Designing a minibinder against 2-hydroxyisoflavanone dehydratase

A site made of a strand flanked by helices and loops poses a double chemical problem: backbone groups need hydrogen-bond partners, while nonpolar side chains need cover from water. Such a site, on a 2-hydroxyisoflavanone dehydratase from lamiids, was the target of a 72-residue minibinder.

Target sequence: MRAGSESLPGNVKVLGAILSNPYFWGSNPIGNEPKEDIEQNLVYRLWLFVYPSAPGGIDSPLINPLADGAPSLSGLGCSKIIVCLAEKDVLTARGLVYAEEVKKSGRKGEVEVVEIEGEDHCFHVFDPQREKAKNLINRLASFISH

Starting binder: GEEEYFEIVISPPLFADDKEEFPDLLPLVERFFRNLDNGPAYVDERVFRNPDGTAVVNARAFVKKSEFDRLR

Predicted complex (target, then binder):
């Protein structure tokens, strides 16, 4: 399935958003992120591999949601957001900061953070039959239904 | 609108040991939605690409709530 644009059809309402291990990064390390050899980091290198011509590089709003013009979940008016993170995931610090900044933004709506202890990036995709993965999937299904 | 959706954003697996190749991200996104929709929820997804045709690291897809609720 391919869409040629980032916009939705004109009569669509987005009620909520699930951010599953979102790929967020930036040029200034935060929290426990490595503070040396920044350009050798796999997260940095994968971004440049995927989108080498990105305006702003690693600080493009597409990967650094706290940069100027960060992708809003967006004037779409969604009322709830859940950010799903994994304790061992190198990306988790960015997801946590993103959730906090959305809460502080004055936006109406709920932000829920779920951080799964003992798991790494996207474990529920690789091992969907594990109990923690099944539990996460059921929780996400409940988030949509409610 | 009358068409209510949930947006799902998912990133690819990180391959610390993969120096020369990245996997095709689309099958991983489809696997995620299949697991979420194992109770046959409809997914009206848009996997967006950058303007130059490369894949994005944050795949975005949309689930139509009425179909999700109907099929669970």
């Amino acid at each position: 399935m391919r869409a040629g644009s980032e916009s939705l059809p004109g009569n669509v309402k987005v009620l909520g958003a699930i951010l599953s291990n979102p790929y967020f990064w930036g040029s200034n390390p935060i929290g426990n992120e490595p503070k040396e050899d920044i350009e050798q980091n796999l997260v940095y290198r994968l971004w440049l591999f995927v989108y080498p011509s990105a305006p702003g590089g690693i600080d493009s709003p597409l990967i650094n949601p706290l940069a100027d013009g960060a992708p809003s979940l967006s004037g779409l008016g969604c009322s709830k957001i859940i950010v799903c993170l994994a304790e061992k995931d190198v990306l988790t610090a960015r997801g946590l900061v993103y959730a906090e900044e959305v809460k502080k933004s004055g936006r109406k709506g709920e932000v829920e953070v779920v951080e799964i202890e003992g798991e790494d990036h996207c474990f529920h995709v690789f091992d969907p039959q594990r109990e923690k993965a099944k539990n996460l999937i059921n929780r996400l299904a409940s988030f949509i239904s409610h | 609108g009358e068409e209510e959706y949930f947006e799902i954003v998912i990133s690819p697996p990180l391959f610390a040991d993969d120096k020369e190749e990245f996997p095709d991200l689309l099958p991983l996104v489809e696997r995620f939605f299949r697991n979420l929709d194992n109770g046959p929820a409809y997914v009206d997804e848009r996997v967006f690409r950058n303007p130059d045709g490369t894949a994005v690291v944050n795949a975005r897809a949309f689930v139509k709530k009425s179909e999700f609720d109907r099929l669970r």

All complexes were modeled, and all binding outcomes were predicted from those models rather than measured. At the start, the binder's first strand paired with the target's backbone from K13 to S20. Each step was compared with the reference, the best design so far, and its substitutions were dropped unless it became the new reference.

In step 1, what happened to predicted binding with E2D/E7W/I8Y was that it went down. Binder E7 had hydrogen-bonded through its backbone to target G16 and I18, and binder I8 had rested on I18. The variant could not be placed reliably. Bulky rings may have crowded the paired strands.

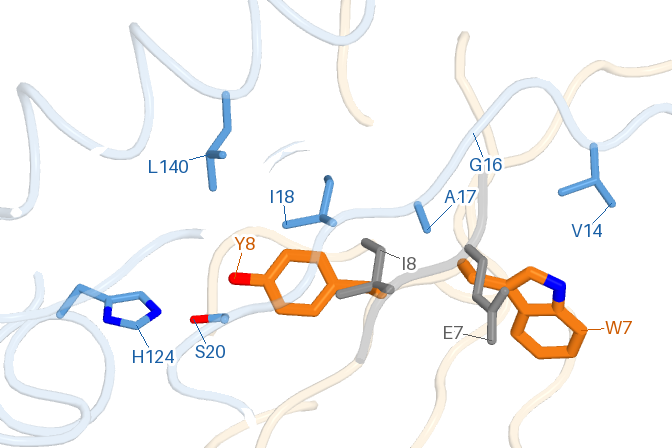
E7W and I8Y near target G16, A17 and I18, with old side chains gray, new ones orange and target residues blue. These views use one predicted model apiece and draw its polar contacts as dashes; the text follows the consensus of the predictions, so the two can differ.

With F6L/A16I, step 2, the binder was predicted to grip the target worse. Binder F6 had nestled among target L15, G16, K80, F143 and I144, whereas A16 had no lasting contact. The new pose was uncertain, but leucine plausibly filled that hollow less well than a ring.

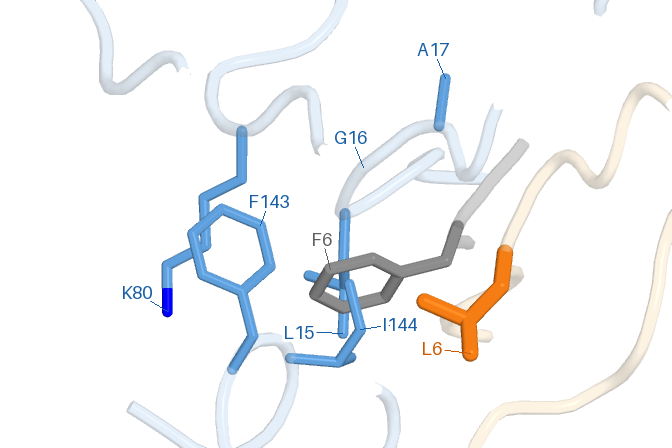
F6L near target L15, K80, F143 and I144.

The R46K/N58H variant of step 3 was expected to leave the binder less able to bind. Binder position 46 stayed off the interface. H58 kept the asparagine's contacts with target Y23 and added M1, while binder I10 lost target S20. These small shifts did not clearly explain the decline.

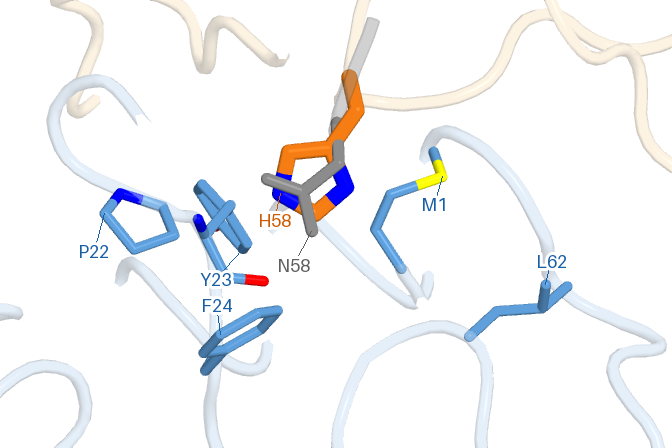
N58H near target M1 and Y23.

Predicted binding went down with K65A/F68L in step 4. Binder K65 had touched target L15 and hydrogen-bonded to the backbone of I144 and S145, while binder F68 covered target A141 and I144. No dependable pose emerged. Alanine lacks lysine's amine and leucine offers less surface than phenylalanine, so either loss could have mattered.

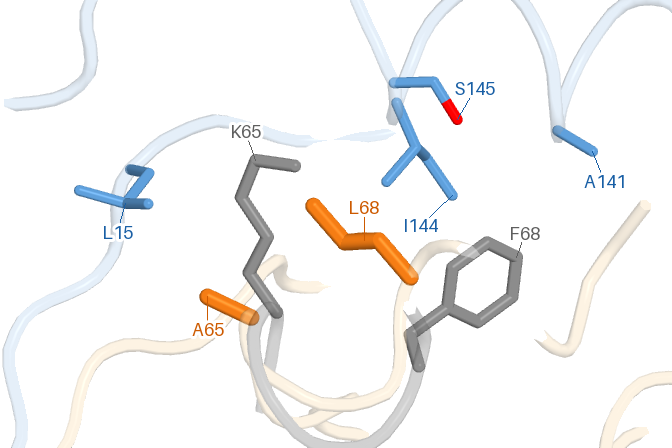
K65A and F68L near target L15, A141, I144 and S145.

With F6Q/N50V, step 5, the modeled grip was far worse, and the pose was in doubt. A polar amide probably suited the largely nonpolar hollow around binder F6 poorly, although binder N50 had also had a contact to lose, with target Y51.

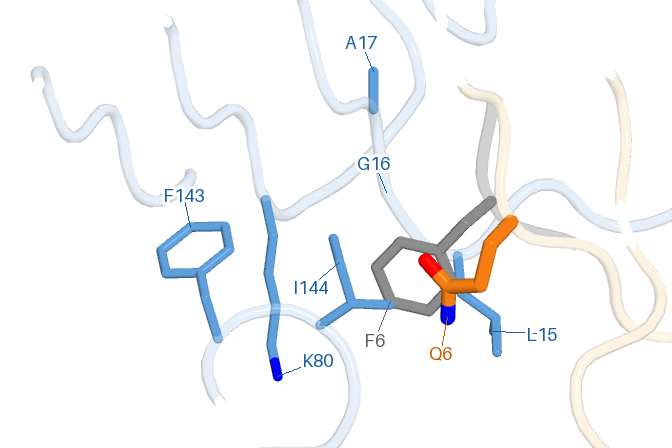
F6Q near target L15, F143 and I144.

The F6L/E7T/R46Y variant of step 6 was expected to be far less able to bind. Its placement was unresolved. The binder's ring at 6 was again missing, and the neighboring residue, which lay on target A17, had changed too, so the cause could not be separated.

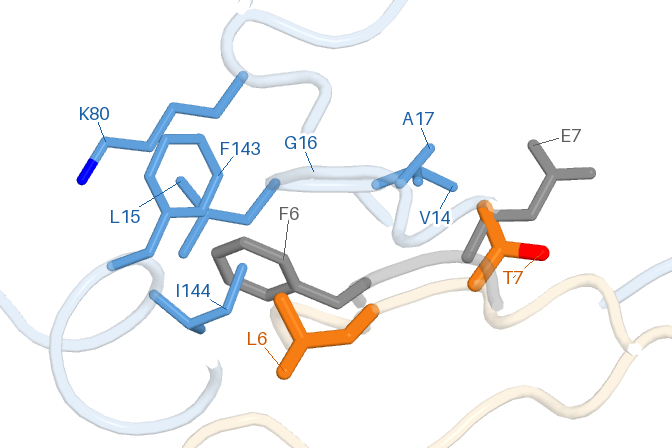
F6L and E7T near target L15, A17 and F143.

In step 7, predicted binding fell steeply with E7P/V47T/F48H. Binder V47 and F48 had made little or no contact, but E7 belonged to the strand pairing. Proline has no backbone NH to donate, a likely reason why the model found no convincing arrangement.

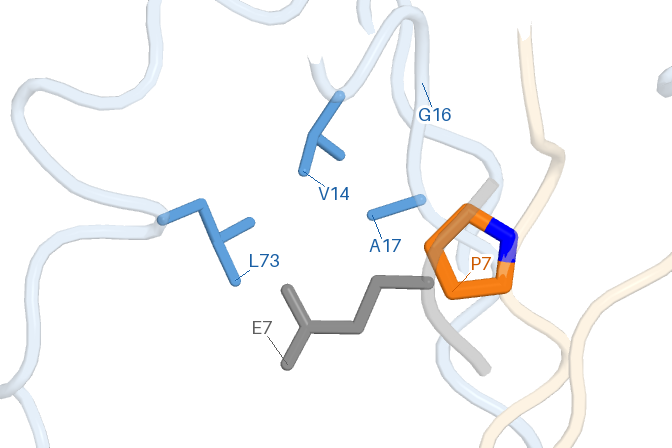
E7P near target G16 and A17, with the variant laid onto the earlier design's pose.

With E7L/S11F, step 8, the binder was computed to grip worse. Binder S11 had touched target Y23 and hydrogen-bonded to H121 and the backbone of N21. Phenylalanine removed the hydroxyl and added bulk, perhaps too much, though the unreliable pose left this open.

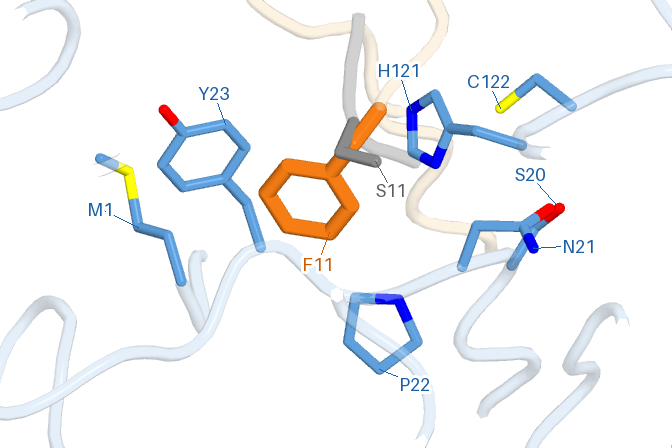
S11F near target N21, Y23 and H121.

The V57T/F62W variant of step 9 was expected to be about as able to bind as the reference. Binder T57 lay on target Y23, W47 and V50, as the similarly shaped valine had, and binder W62 kept the contact with target L8. The starting design remained the reference.

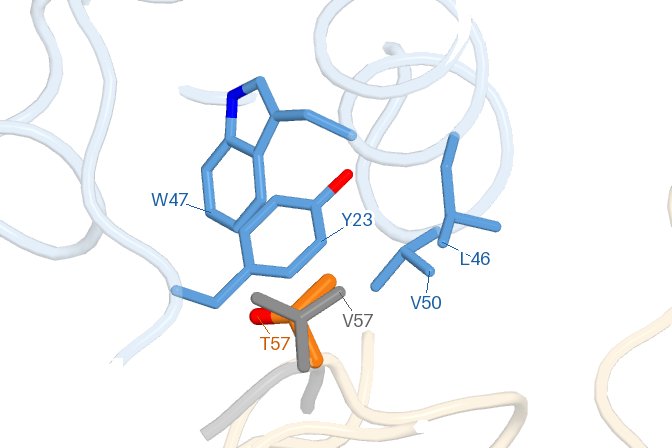
V57T near target Y23, W47 and V50.

In step 10, modeled binding went down with F6L/R72K, and the pose was unclear. Binder R72 had touched target A141, and lysine preserved its charge. Suspicion therefore fell again on the loss of F6, though that was never tested alone.

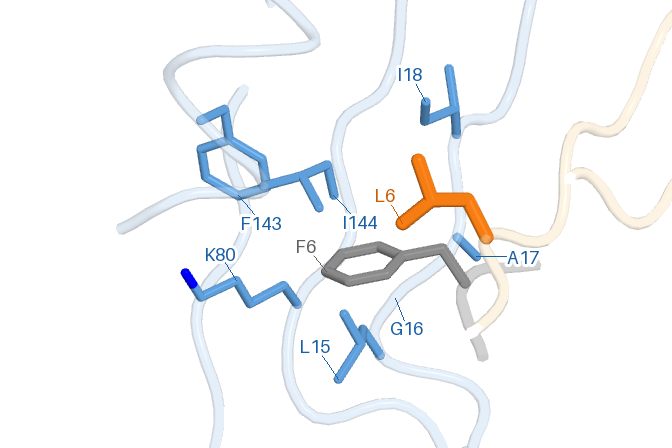
F6L near target L15, K80, F143 and I144.

With E2V/E7L, step 11, the binder was predicted to grip better. Binder E2 had only grazed target N11, whereas V2 leaned on K13. Binder L7 kept the backbone bonds and the contact with target A17, a nonpolar neighbor that may favor leucine over a carboxylate. Binder I10 lost target S20. The pair became the reference, and the presence of E7L here pointed to S11F as the likelier problem in step 8.

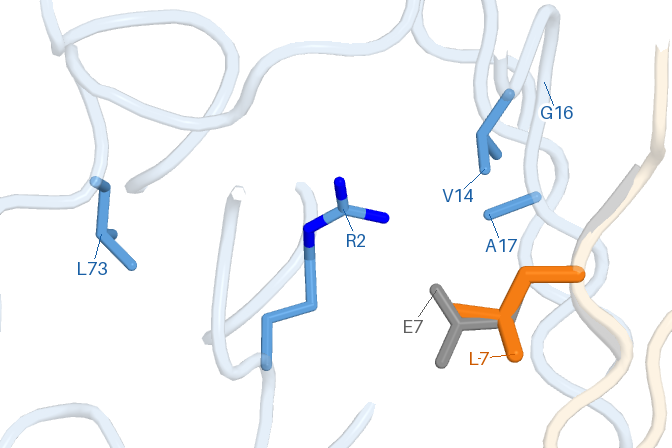
E7L near target V14, G16 and A17.

The V2L/S11P/L14V variant of step 12 was expected to bind about as well as this new reference. Binder L2 spread over target N11 to K13. Binder P11 gave up serine's hydrogen bonds but fitted against target S20, N21, Y23, H121 and C122, while V14 traded target Y23, L91 and H121 for F126. Gains and losses apparently balanced, and the reference stood.

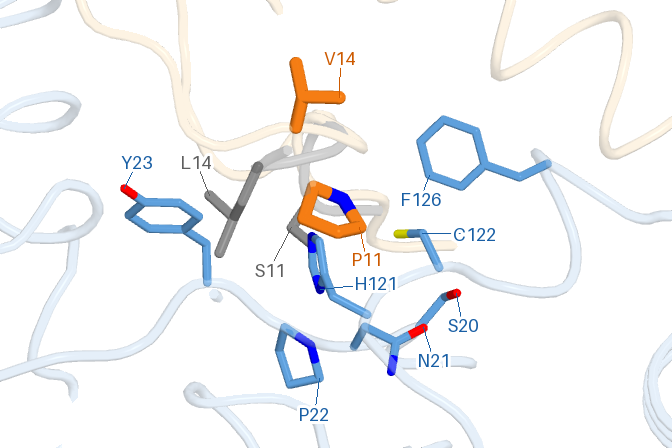
S11P and L14V near target Y23, H121 and F126.

In step 13, predicted binding dropped sharply with V9R/P27R. Binder R9 kept valine's backbone bonds to target I18 and S20 and its contact with L19, and position 27 stayed clear of the target. Binder S11 exchanged its bond to target H121 for bonds to the backbone of S20 and Y23. The contacts did not account for so large a fall.

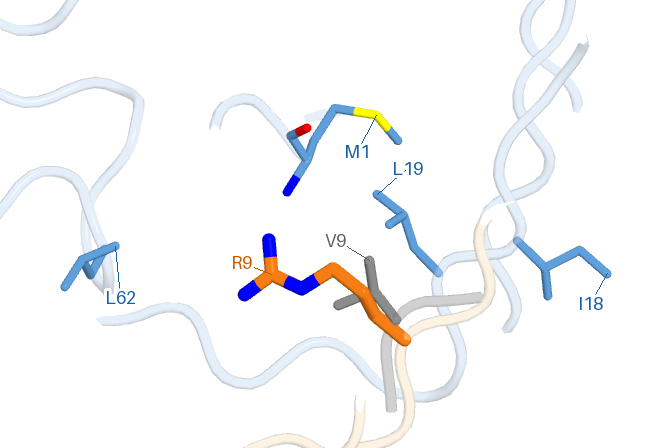
V9R near target I18 and L19.

With V9R/R49Y, step 14, the computed grip was far worse, with no trustworthy pose. Binder R49 had made no stable contact, so the long, charged arginine beside target L19 seemed the likelier difficulty in this setting.

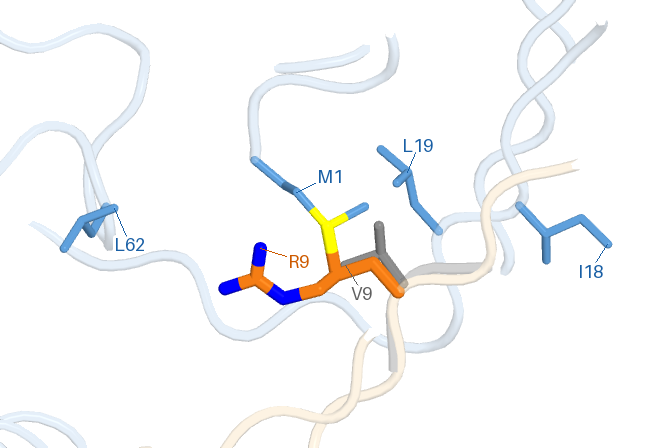
V9R near target M1, I18 and L19.

The V9R/P13I/R49Y variant of step 15 was expected to leave the binder better able to bind. The pose shifted. Binder P13 had lain on target F126, but I13 reached Y23, L46 and H121 and made a backbone hydrogen bond to H121. Binder I10 gained target S20, C122 and V125, while binder S11 lost its links to target N21, Y23 and H121. Binder R9 added target M1, and Y49 merely brushed target F49.

Only P13I separated this variant from step 14, so it accounted for the reversal in this background, perhaps by freeing the backbone from proline's ring and supplying a larger nonpolar side chain. Arginine at 9 was thus not unsuitable in itself. All three substitutions entered the reference.

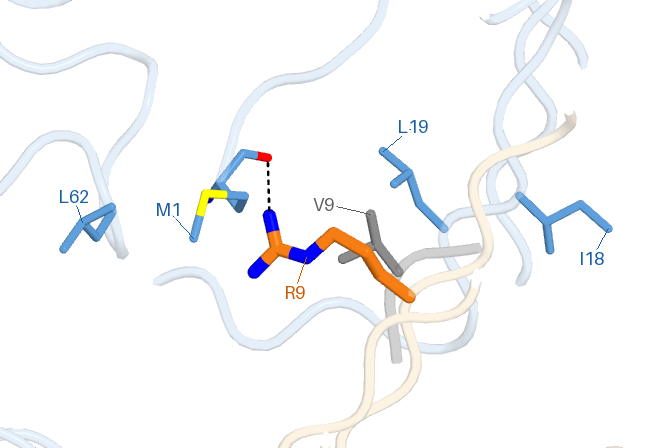
V9R near target M1, L19 and L62.

In step 16, modeled binding went far down with E3R/I8M, and the pose became uncertain. Binder E3 had paired with the backbone of target N11 and K13, and binder I8 had lain on target I18. A positive charge near K13 may have been unwelcome, or flexible methionine may have supported the strand less well than branched isoleucine.

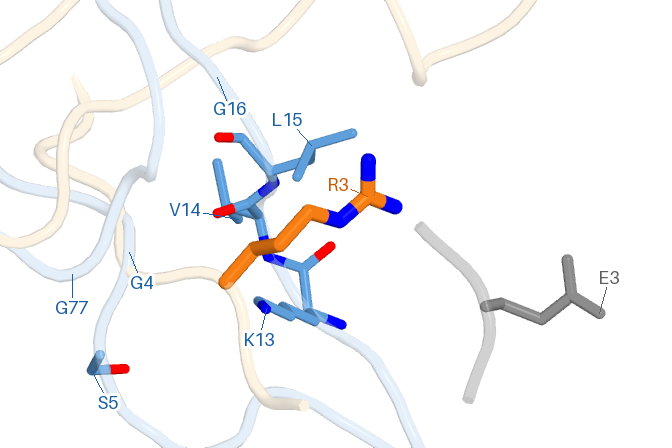
E3R near target K13 and L15, with the variant laid onto the earlier design's pose.

With Y5V/K65T, step 17, the predicted grip was far worse. Binder Y5 had covered target V12 while pairing with K13 and L15, and binder K65 had reached the backbone of target I144 and S145. The model settled on no clear placement, possibly because the shorter side chains fell short of these partners.

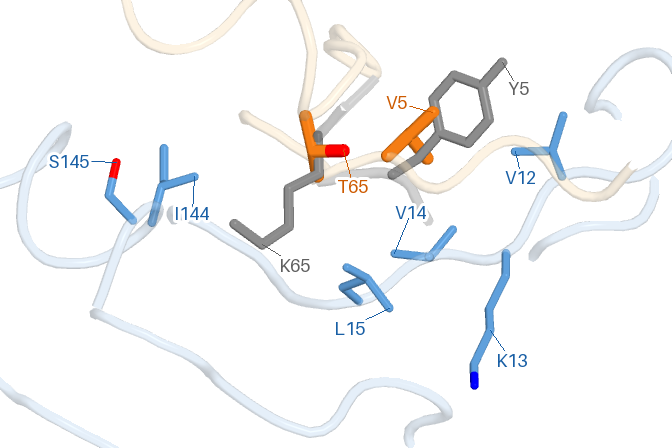
Y5V and K65T near target V12, L15, I144 and S145.

The P12L/L14G variant of step 18 was expected to be better able to bind. Binder L12 touched target C122, V125 and F126, as proline had, and may have covered that nonpolar patch more fully. Position 14 had no persistent contact before or after. Binder S11 and V56 gained target Y23, while binder I10 lost target V125 and binder N35 lost target I137. Neither substitution could be credited alone, and both were kept.

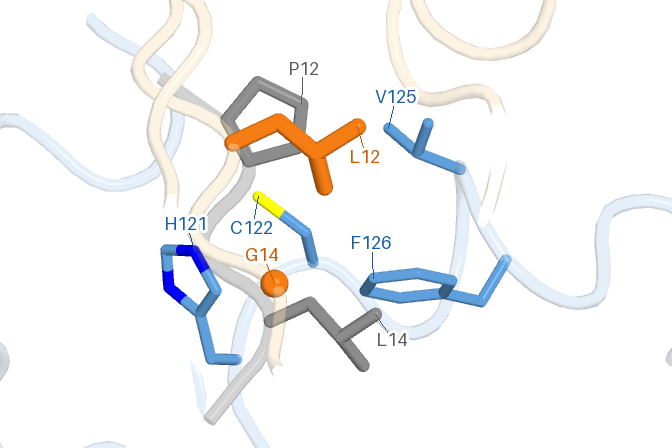
P12L and L14G near target C122, V125 and F126.

This was the best design overall. It carried E2V/E7L/V9R/P12L/P13I/L14G/R49Y and was predicted to bind far better than the start, with a confidently modeled interface.

Final binder: GVEEYFLIRISLIGFADDKEEFPDLLPLVERFFRNLDNGPAYVDERVFYNPDGTAVVNARAFVKKSEFDRLR

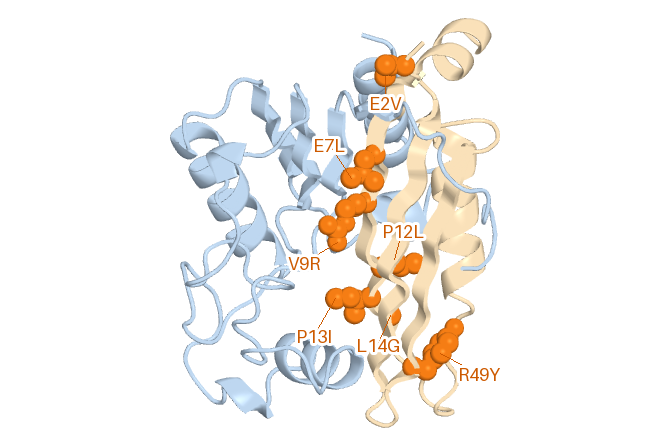
The final complex, with the target pale blue, the binder pale orange and side chains that differ from the start as orange spheres.

The predictions favored a binder strand paired through positions 3, 5, 7 and 9 with the target's backbone from N11 to S20. Along it, they favored tyrosine at 5 over target V12, phenylalanine at 6 against target L15, F143 and I144, leucine at 7 on target A17, and isoleucine at 8 on target I18. Farther along, they favored aliphatic side chains in place of proline: leucine at 12 on target C122, V125 and F126, and isoleucine at 13 on target L46 and H121. Binder K65 and F68 supplied a long hydrogen-bond donor and an aromatic cover for the target's helix around I144.

The predictions disfavored variants with smaller or polar residues at binder position 6, proline or tryptophan at 7, phenylalanine at 11, arginine at 3, shortened side chains at 5, 65 or 68, or arginine at 9 without isoleucine at 13. Since substitutions always came in groups, these preferences remained inferences, with the best support for the gain from I13 and the value of keeping F6.